Sequential edits to an antibody Fv against a DUF370 protein

The target was the DUF370 domain-containing protein from Mitsuokella.

Target sequence: MFLHLGSGVSVRTKDVIAIHDYTLFAAGDGIDYFGRLKEKKKIVDVTGGEDEPKSLVLTADLAYLSILSATTLANRTRLAWDKG

Starting Fv, with the heavy (HC) and light (LC) chains each numbered sequentially: VH: QVQLVQSGAELKKPGASVKLSCKASGYTFTKYFISWVKQATGQGLEWIGEIFPYSGSTYYNEKFKGRATLTADKSTSTAYMELRSLRSEDSAVYFCARSWPGSFFDIWGTGTTVTVSS VL: DIQMTQSPSSLSASVGDRVTITCKASDHLYNTVAWYQQKPGQAPRLLISGASKLQTGVPSRFSGSGTGKDYTLTISSLQPEDFATYYCQQIVTLPFTFGGGTKVEIK

Folding the sequences together gives this model.
């Protein structure tokens, strides 16, 4: 089963480690974690740059920024998600 | 309208410091990173670093770490870059640009020319 | 650091020509690539994000494509206002890096 993230990008649902609400990474301790990801992992921007990201989807090798909300993505995968 | 307005041209001697400003208007300053980009005359673009104005968190290109300092003043919606121990190869146009965290640079500042004369 | 190798470094073209500019990365970018246009004395302008997403207000004669390490900007019918320098950029990992630029000049 695949999870569609936007801009024609999909990941296997079994490869998804976490789906985070973007607001956790836009303020406070979340932005420090996001900064560490940028230094260690590849971050794939599937928002297209004009719209505010709504979620960060984490896999083993990559992190994805999506305009789809964490709630929307969690409902599509029917997985329990931590809010980060 | 969304814009980034940068401070005027600077003429400096080697060894001096310069502090450049980038004033944001027309958007929520604290929601976007501000990056700084160097362009030497007739040369390409080089990323210096970025700051997230909400938290003050900064990330630097290792090439500039220790000489460049990025700050932001939320109350004036202004980002700053200080470059110390200037050398002739620091002569360039310096741009600021904004992005959503982890995203592309959608709005660029007007640029500030810095000239370091030996 | 991810190196971005852009070619050609310059080209001469006439109004109406089809122009193709390429950018090769030293590592996979997962389409997290931007293209910028810069005219003399001006700041860069974002044209294309995500390898192929045309930004609002950018003419449809601009298009982007590519996957993996290889990316292309195409101008389908060059106009007088398109004579500029073009840069690719990766933002997949720090430090962010740009291609060396392609100057498009009037023939």

Every structure and binding outcome described here was computed rather than measured.

1. LC V92N and LC T93H, neighbours in CDR-L3, came out far behind the starting design in the prediction. LC V92 had rested against target K42 and paired backbones with target I43, while LC T93 had hydrogen-bonded to the backbone of target K38. The variant could not be placed reliably, so a cost from losing nonpolar packing was only an inference.

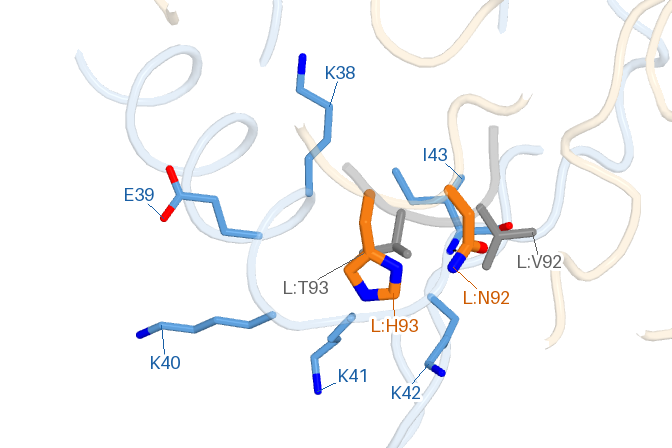
LC V92N and LC T93H near target K38, K42 and I43, with old side chains gray, new ones orange and target residues blue. Only one of the repeated predictions is pictured each time, with dashes for its possible hydrogen bonds; the description keeps to bonds found in a majority of the models.

2. LC K53R, in CDR-L2, was predicted to be neutral. Arginine kept the positive charge and lay against target G48 as lysine had, finding no new partner. The starting design remained the best design so far.

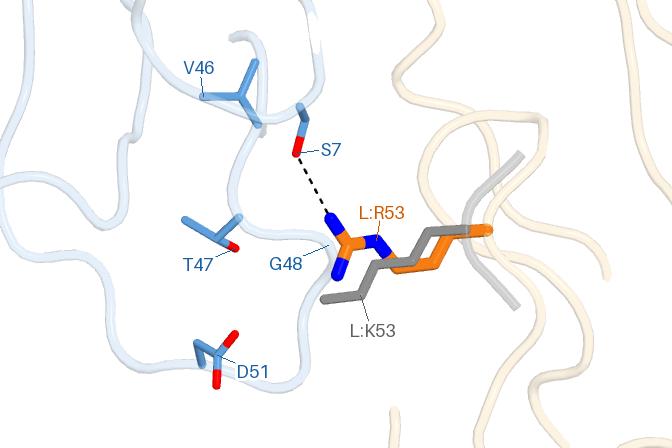
LC K53R near target T47, G48 and D51.

3. LC Q55R, also in CDR-L2, came out level in the prediction and was not kept. Like glutamine, arginine hydrogen-bonded to the backbone of target G48 and packed against target E50. It added a salt bridge to that glutamate, but HC P101 lost contact with target I31. Surface charge pairs often gain little because water competes for both partners.

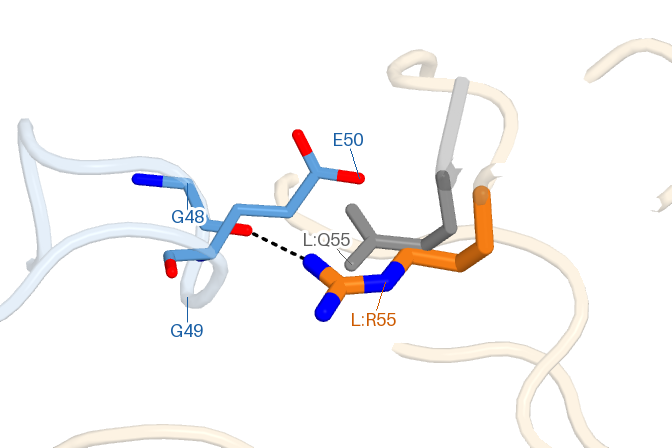
LC Q55R beside target G48, G49 and E50.

4. LC Y30D in CDR-L1 and LC Q55T in CDR-L2 were together predicted to destabilize the complex greatly. LC Y30 had covered target K42, V44 and L62. No dependable pose emerged, but a short, charged aspartate probably suited this largely nonpolar patch poorly. Threonine may also have fallen short of target G48.

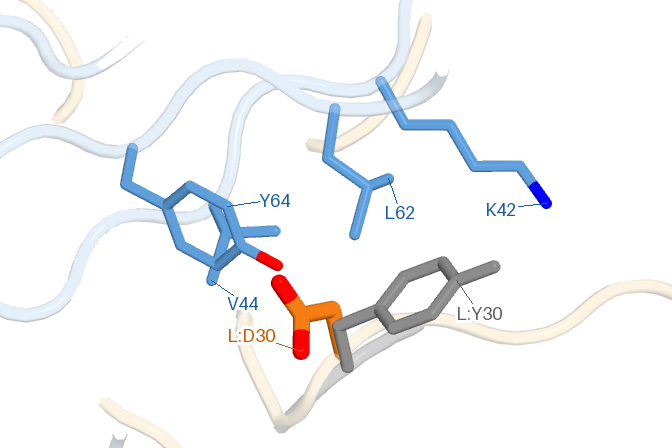
LC Y30D, laid onto the earlier design's pose, near target K42, V44 and L62.

5. The variant with HC S57R in CDR-H2 and HC W100Y in CDR-H3 underperformed in silico. The serine had hydrogen-bonded to target D32, and the tryptophan had spread over target D51, E52 and P53. The bulkier arginine or the smaller ring could have been responsible, but the new geometry was too uncertain to tell.

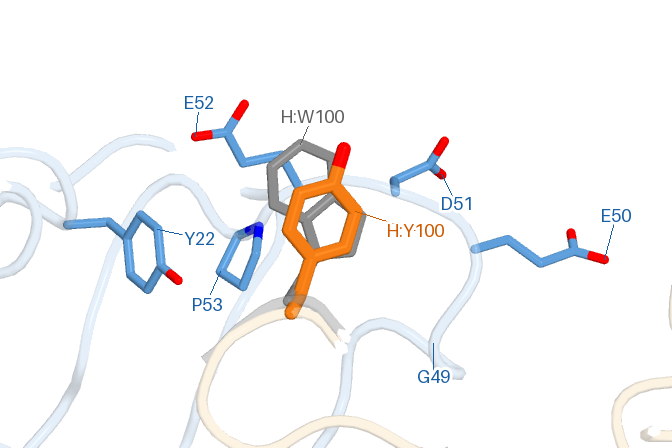
HC W100Y near target D51, E52 and P53.

6. LC D27T, in CDR-L1, was predicted to be strongly deleterious. Aspartate had formed a salt bridge with target K42, which uncharged threonine could not reproduce. Although the new pose was unreliable, this single edit suggested that the charge pair mattered.

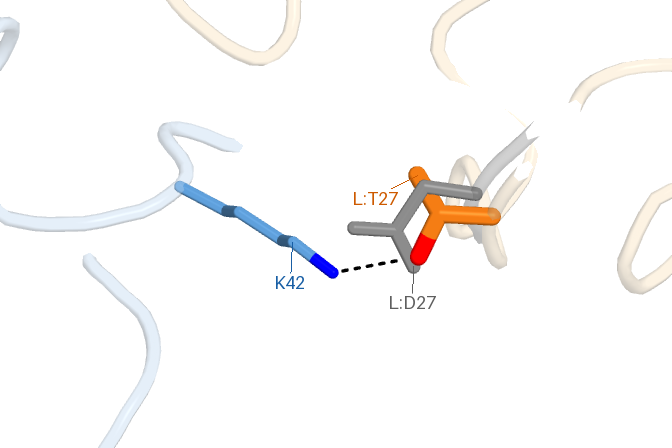
LC D27T beside target K42.

7. With LC V92W alone, the design fell far behind in the prediction. Valine had fitted against target K42 where CDR-L3 paired with the backbone of target I43. Tryptophan may have been too large for so close an approach, though no trustworthy structure was available to confirm it.

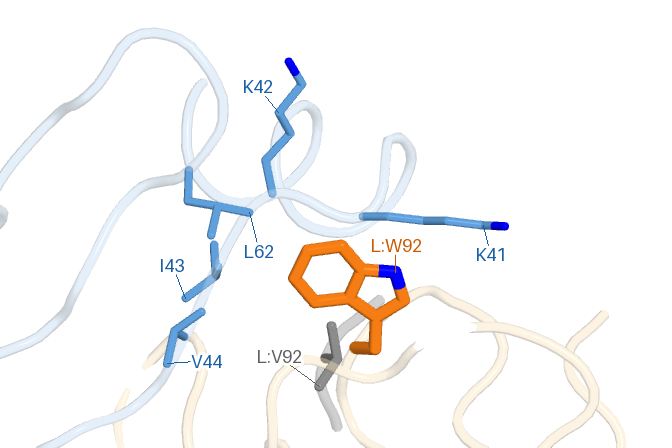
LC V92W near target K42, I43 and V44.

8. HC F104Y, in CDR-H3, came out ahead in the prediction and gave the best design so far. Phenylalanine had only packed against target D45. Tyrosine kept that contact, hydrogen-bonded to the aspartate and reached target G49, so its hydroxyl plausibly served the carboxylate without sacrificing ring packing. Elsewhere, HC S103 lost its bond to target D45 and LC Q55 its packing against target E50, while HC P101 and LC T93 gained hydrogen bonds to target Y22 and K41, respectively.

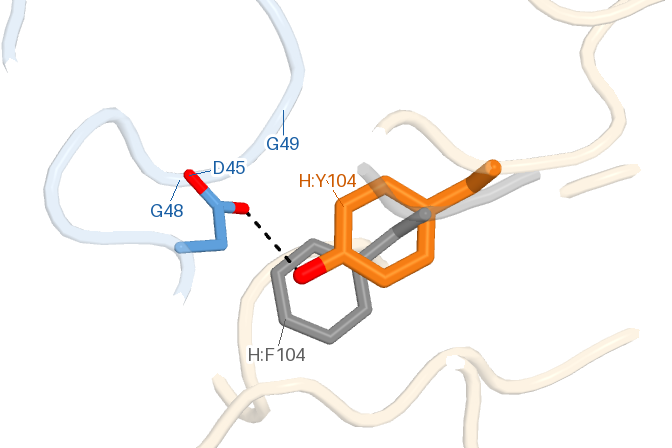
HC F104Y beside target D45, G48 and G49.

9. Combining LC D27Q in CDR-L1 with LC L94Y in CDR-L3 was predicted to destabilize the complex relative to variant 8. The salt bridge from LC D27 to target K42 became a hydrogen bond. LC Y94 touched target K38 and E39 but lacked leucine's backbone pairing with that lysine. Either loss could have contributed, and the first was consistent with variant 6.

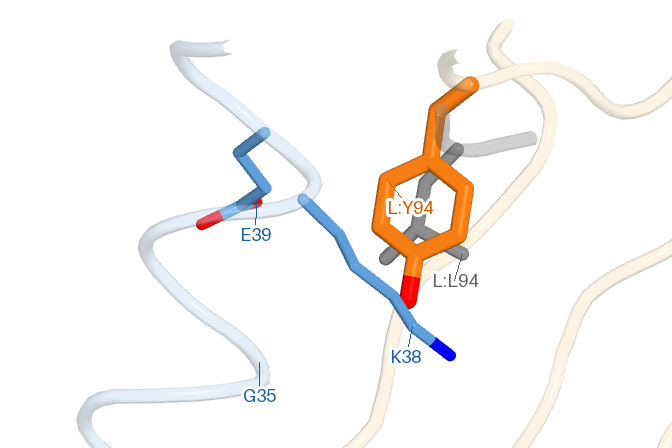
LC L94Y near target G35, K38 and E39.

10. The framework edit LC S49H, together with LC V92L in CDR-L3, underperformed severely in silico. The serine had hydrogen-bonded to the backbone of target G48, and the valine had adjoined target K42 and I43. Both replacements added bulk near the target's backbone, so crowding was a possible cause, but the variant's placement remained unresolved.

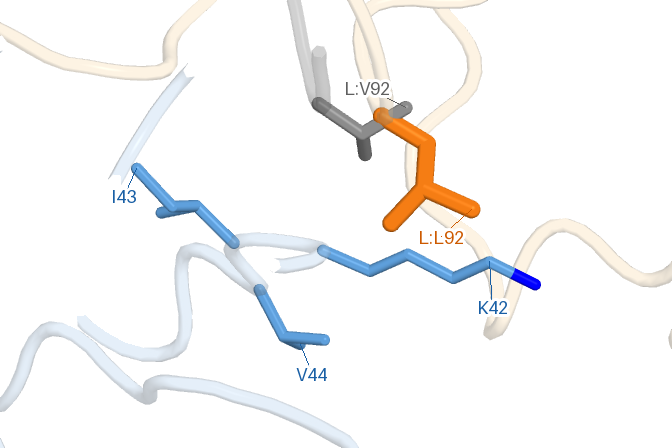
LC V92L near target K42, I43 and V44.

11. LC Q55R in CDR-L2 with LC F96Y in CDR-L3 was predicted to be beneficial, and both were carried forward. LC Q55 had by now no consistent partner, whereas arginine bonded to the backbone of target G49 and formed a salt bridge with target E50. LC T56 also regained a backbone bond to that glutamate. LC F96 had only grazed target K38, to which tyrosine now hydrogen-bonded. LC Q55R had been neutral in variant 3, but in a different background, so neither edit could be credited alone.

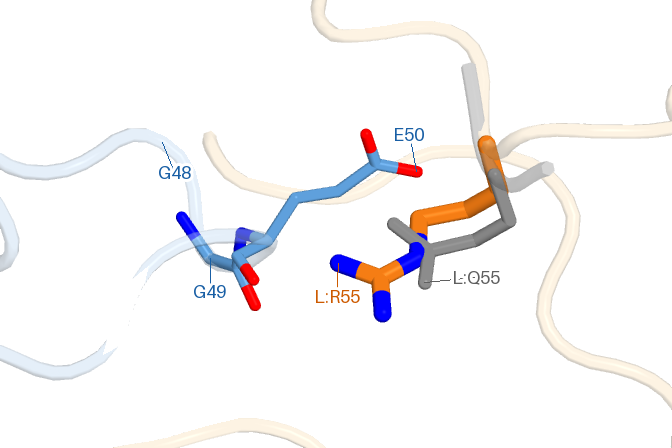
LC Q55R with target G48, G49 and E50.

12. HC F52I in CDR-H2 and LC R55H in CDR-L2 were jointly predicted to be neutral and were not adopted. Isoleucine preserved the nonpolar contact with target I31, while histidine gave up arginine's contacts with target G49 and E50. Unless the edits offset each other, neither the aromatic ring nor the salt bridge seemed essential.

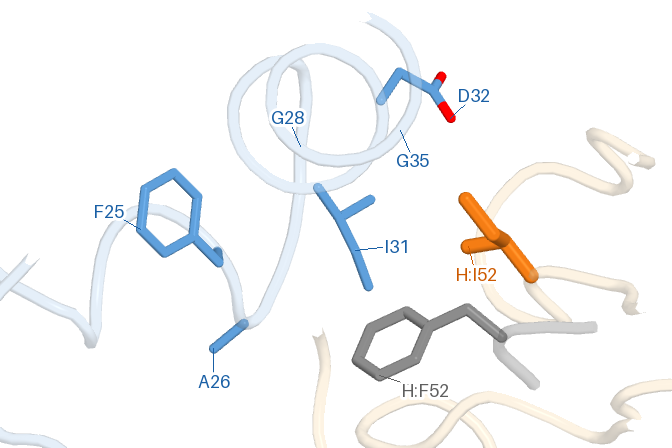
HC F52I near target A26, I31 and D32.

13. HC Y104R in CDR-H3 and LC Y30M in CDR-L1 left the design far behind in the prediction. Arginine formed a salt bridge with target D45 and hydrogen bonds to target T47 and G49, and methionine still covered target K42, V44 and L62. These contacts did not explain the result. Removing two aromatic rings may have been costly, as may the loss of HC P101's bond to target Y22 and its packing against target I31.

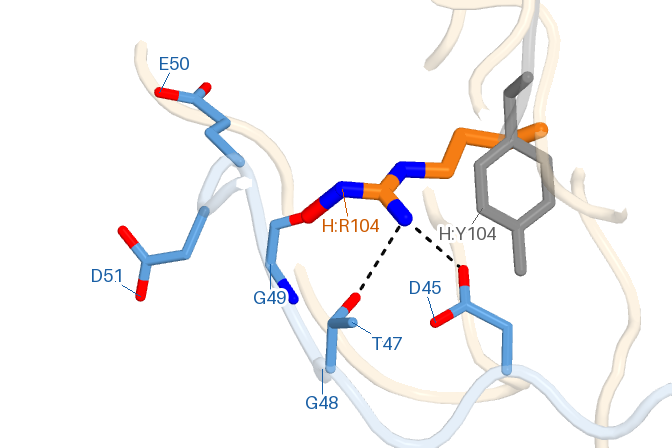
HC Y104R near target D45, T47 and G49.

14. HC Y59S in CDR-H2 with HC P101L in CDR-H3 was predicted to be deleterious. Serine lost tyrosine's packing against target G35, in a helix. Leucine still met target Y22 and F34, but lacked proline's backbone bond to the former and its contact with target I31. Poorer helix coverage or an altered loop shape might have accounted for the decline.

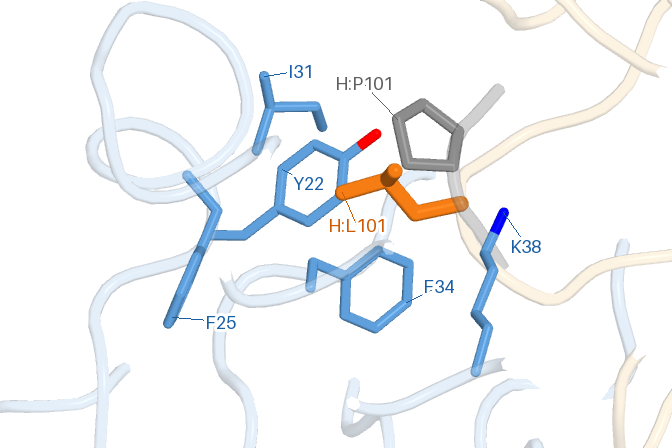
HC P101L near target Y22, I31 and F34.

15. HC F33I in CDR-H1 and HC Y54L in CDR-H2 together outperformed variant 11 in silico, giving the best design so far. HC F33 had packed against target I31, and HC Y54 against target A27 and G28, yet their smaller replacements scarcely reached the target. HC Y59 gained a bond to the backbone of target D32 and contact with target E39, while LC Y96 lost its bond to target K38. The edited residues' own contacts offered no explanation, though trimming them may have let the heavy chain settle against the helix.

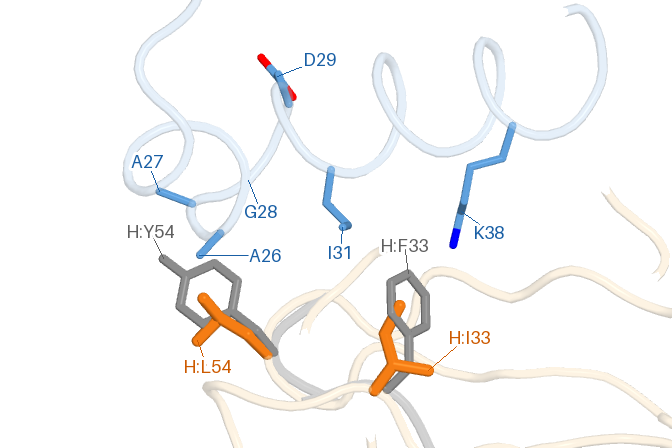
HC Y54L and HC F33I near target A27, G28, I31 and K38.

16. HC P101G in CDR-H3 and LC T32A in CDR-L1 were predicted to destabilize the complex severely. Glycine kept the backbone bond to target Y22 but lost proline's packing against target Y22, I31 and F34, and probably loosened the loop. Alanine lacked the hydroxyl with which threonine had bonded to the backbone of target D45. HC Y104 also lost its hydrogen bond to that aspartate.

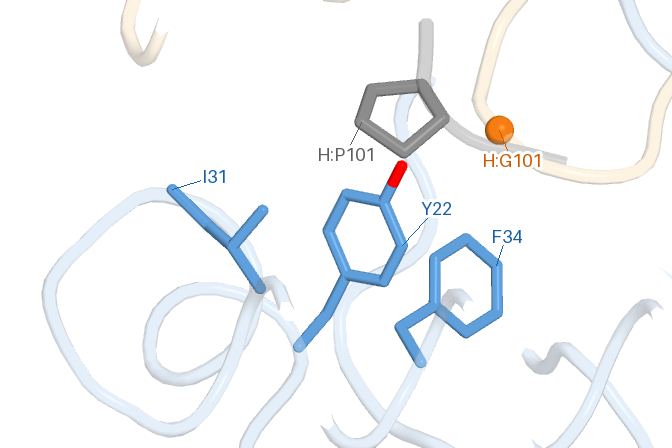
HC P101G beside target Y22, I31 and F34.

17. HC L54V in CDR-H2 with LC T32S in CDR-L1 came out far behind in the prediction. Valine, like leucine, made only marginal contact. Serine retained a hydroxyl yet lost threonine's bond and packing at target D45, suggesting that the methyl group had helped position the side chain. HC Y59 and HC P101 also lost hydrogen bonds, and the two edits' effects could not be separated.

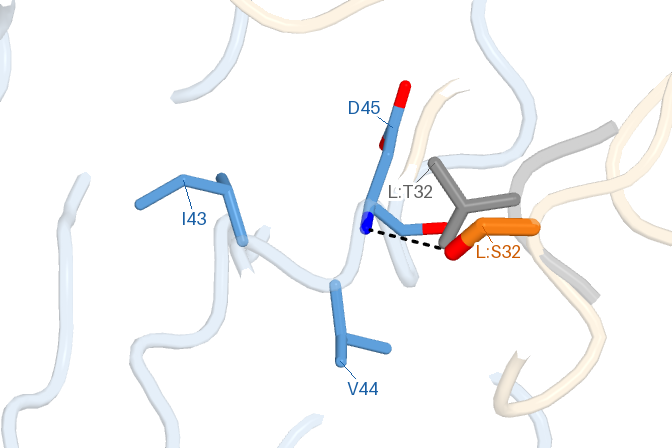
LC T32S near target I43, V44 and D45.

The best design overall was variant 15, carrying HC F33I, HC Y54L, HC F104Y, LC Q55R and LC F96Y. It came out far ahead of the starting design in the prediction, with a confidently modelled interface.

Final sequence: VH: QVQLVQSGAELKKPGASVKLSCKASGYTFTKYIISWVKQATGQGLEWIGEIFPLSGSTYYNEKFKGRATLTADKSTSTAYMELRSLRSEDSAVYFCARSWPGSYFDIWGTGTTVTVSS VL: DIQMTQSPSSLSASVGDRVTITCKASDHLYNTVAWYQQKPGQAPRLLISGASKLRTGVPSRFSGSGTGKDYTLTISSLQPEDFATYYCQQIVTLPYTFGGGTKVEIK

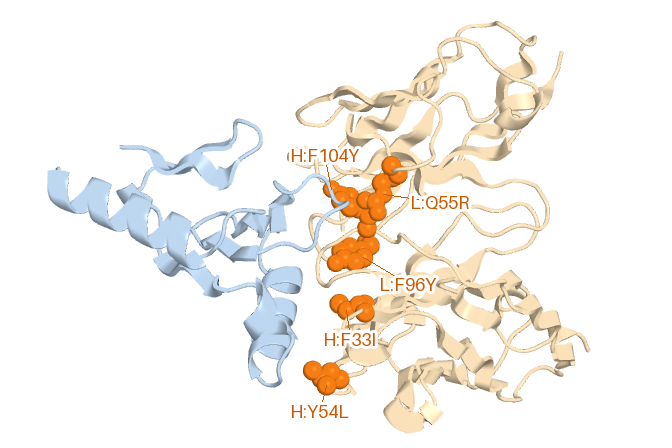
The final complex, with the target pale blue, the binder pale orange and side chains that differ from the start as orange spheres.

Taken together, the predictions favored a binder fitted closely to the target's K42 to D45 segment. This meant an acidic LC D27 opposite target K42, an aromatic LC Y30 over target V44 and L62, a compact LC V92 beside target I43, and LC T32 and HC Y104 hydrogen-bonding to target D45. Single edits supported LC D27, LC V92 and HC Y104, whereas the other preferences rested on paired edits.

Around the target's helical residues, the predictions favored the rigid, nonpolar HC P101, the aromatic HC Y59 and backbone pairing between LC L94 and target K38, along with the smaller aliphatic pair HC I33 and HC L54. HC position 52 and LC positions 53 and 55 tolerated some substitution. The changes to avoid, on this computed evidence, were neutralizing LC D27, enlarging LC V92 and probably trimming LC T32 or replacing HC P101. An added salt bridge did not by itself ensure better predicted binding.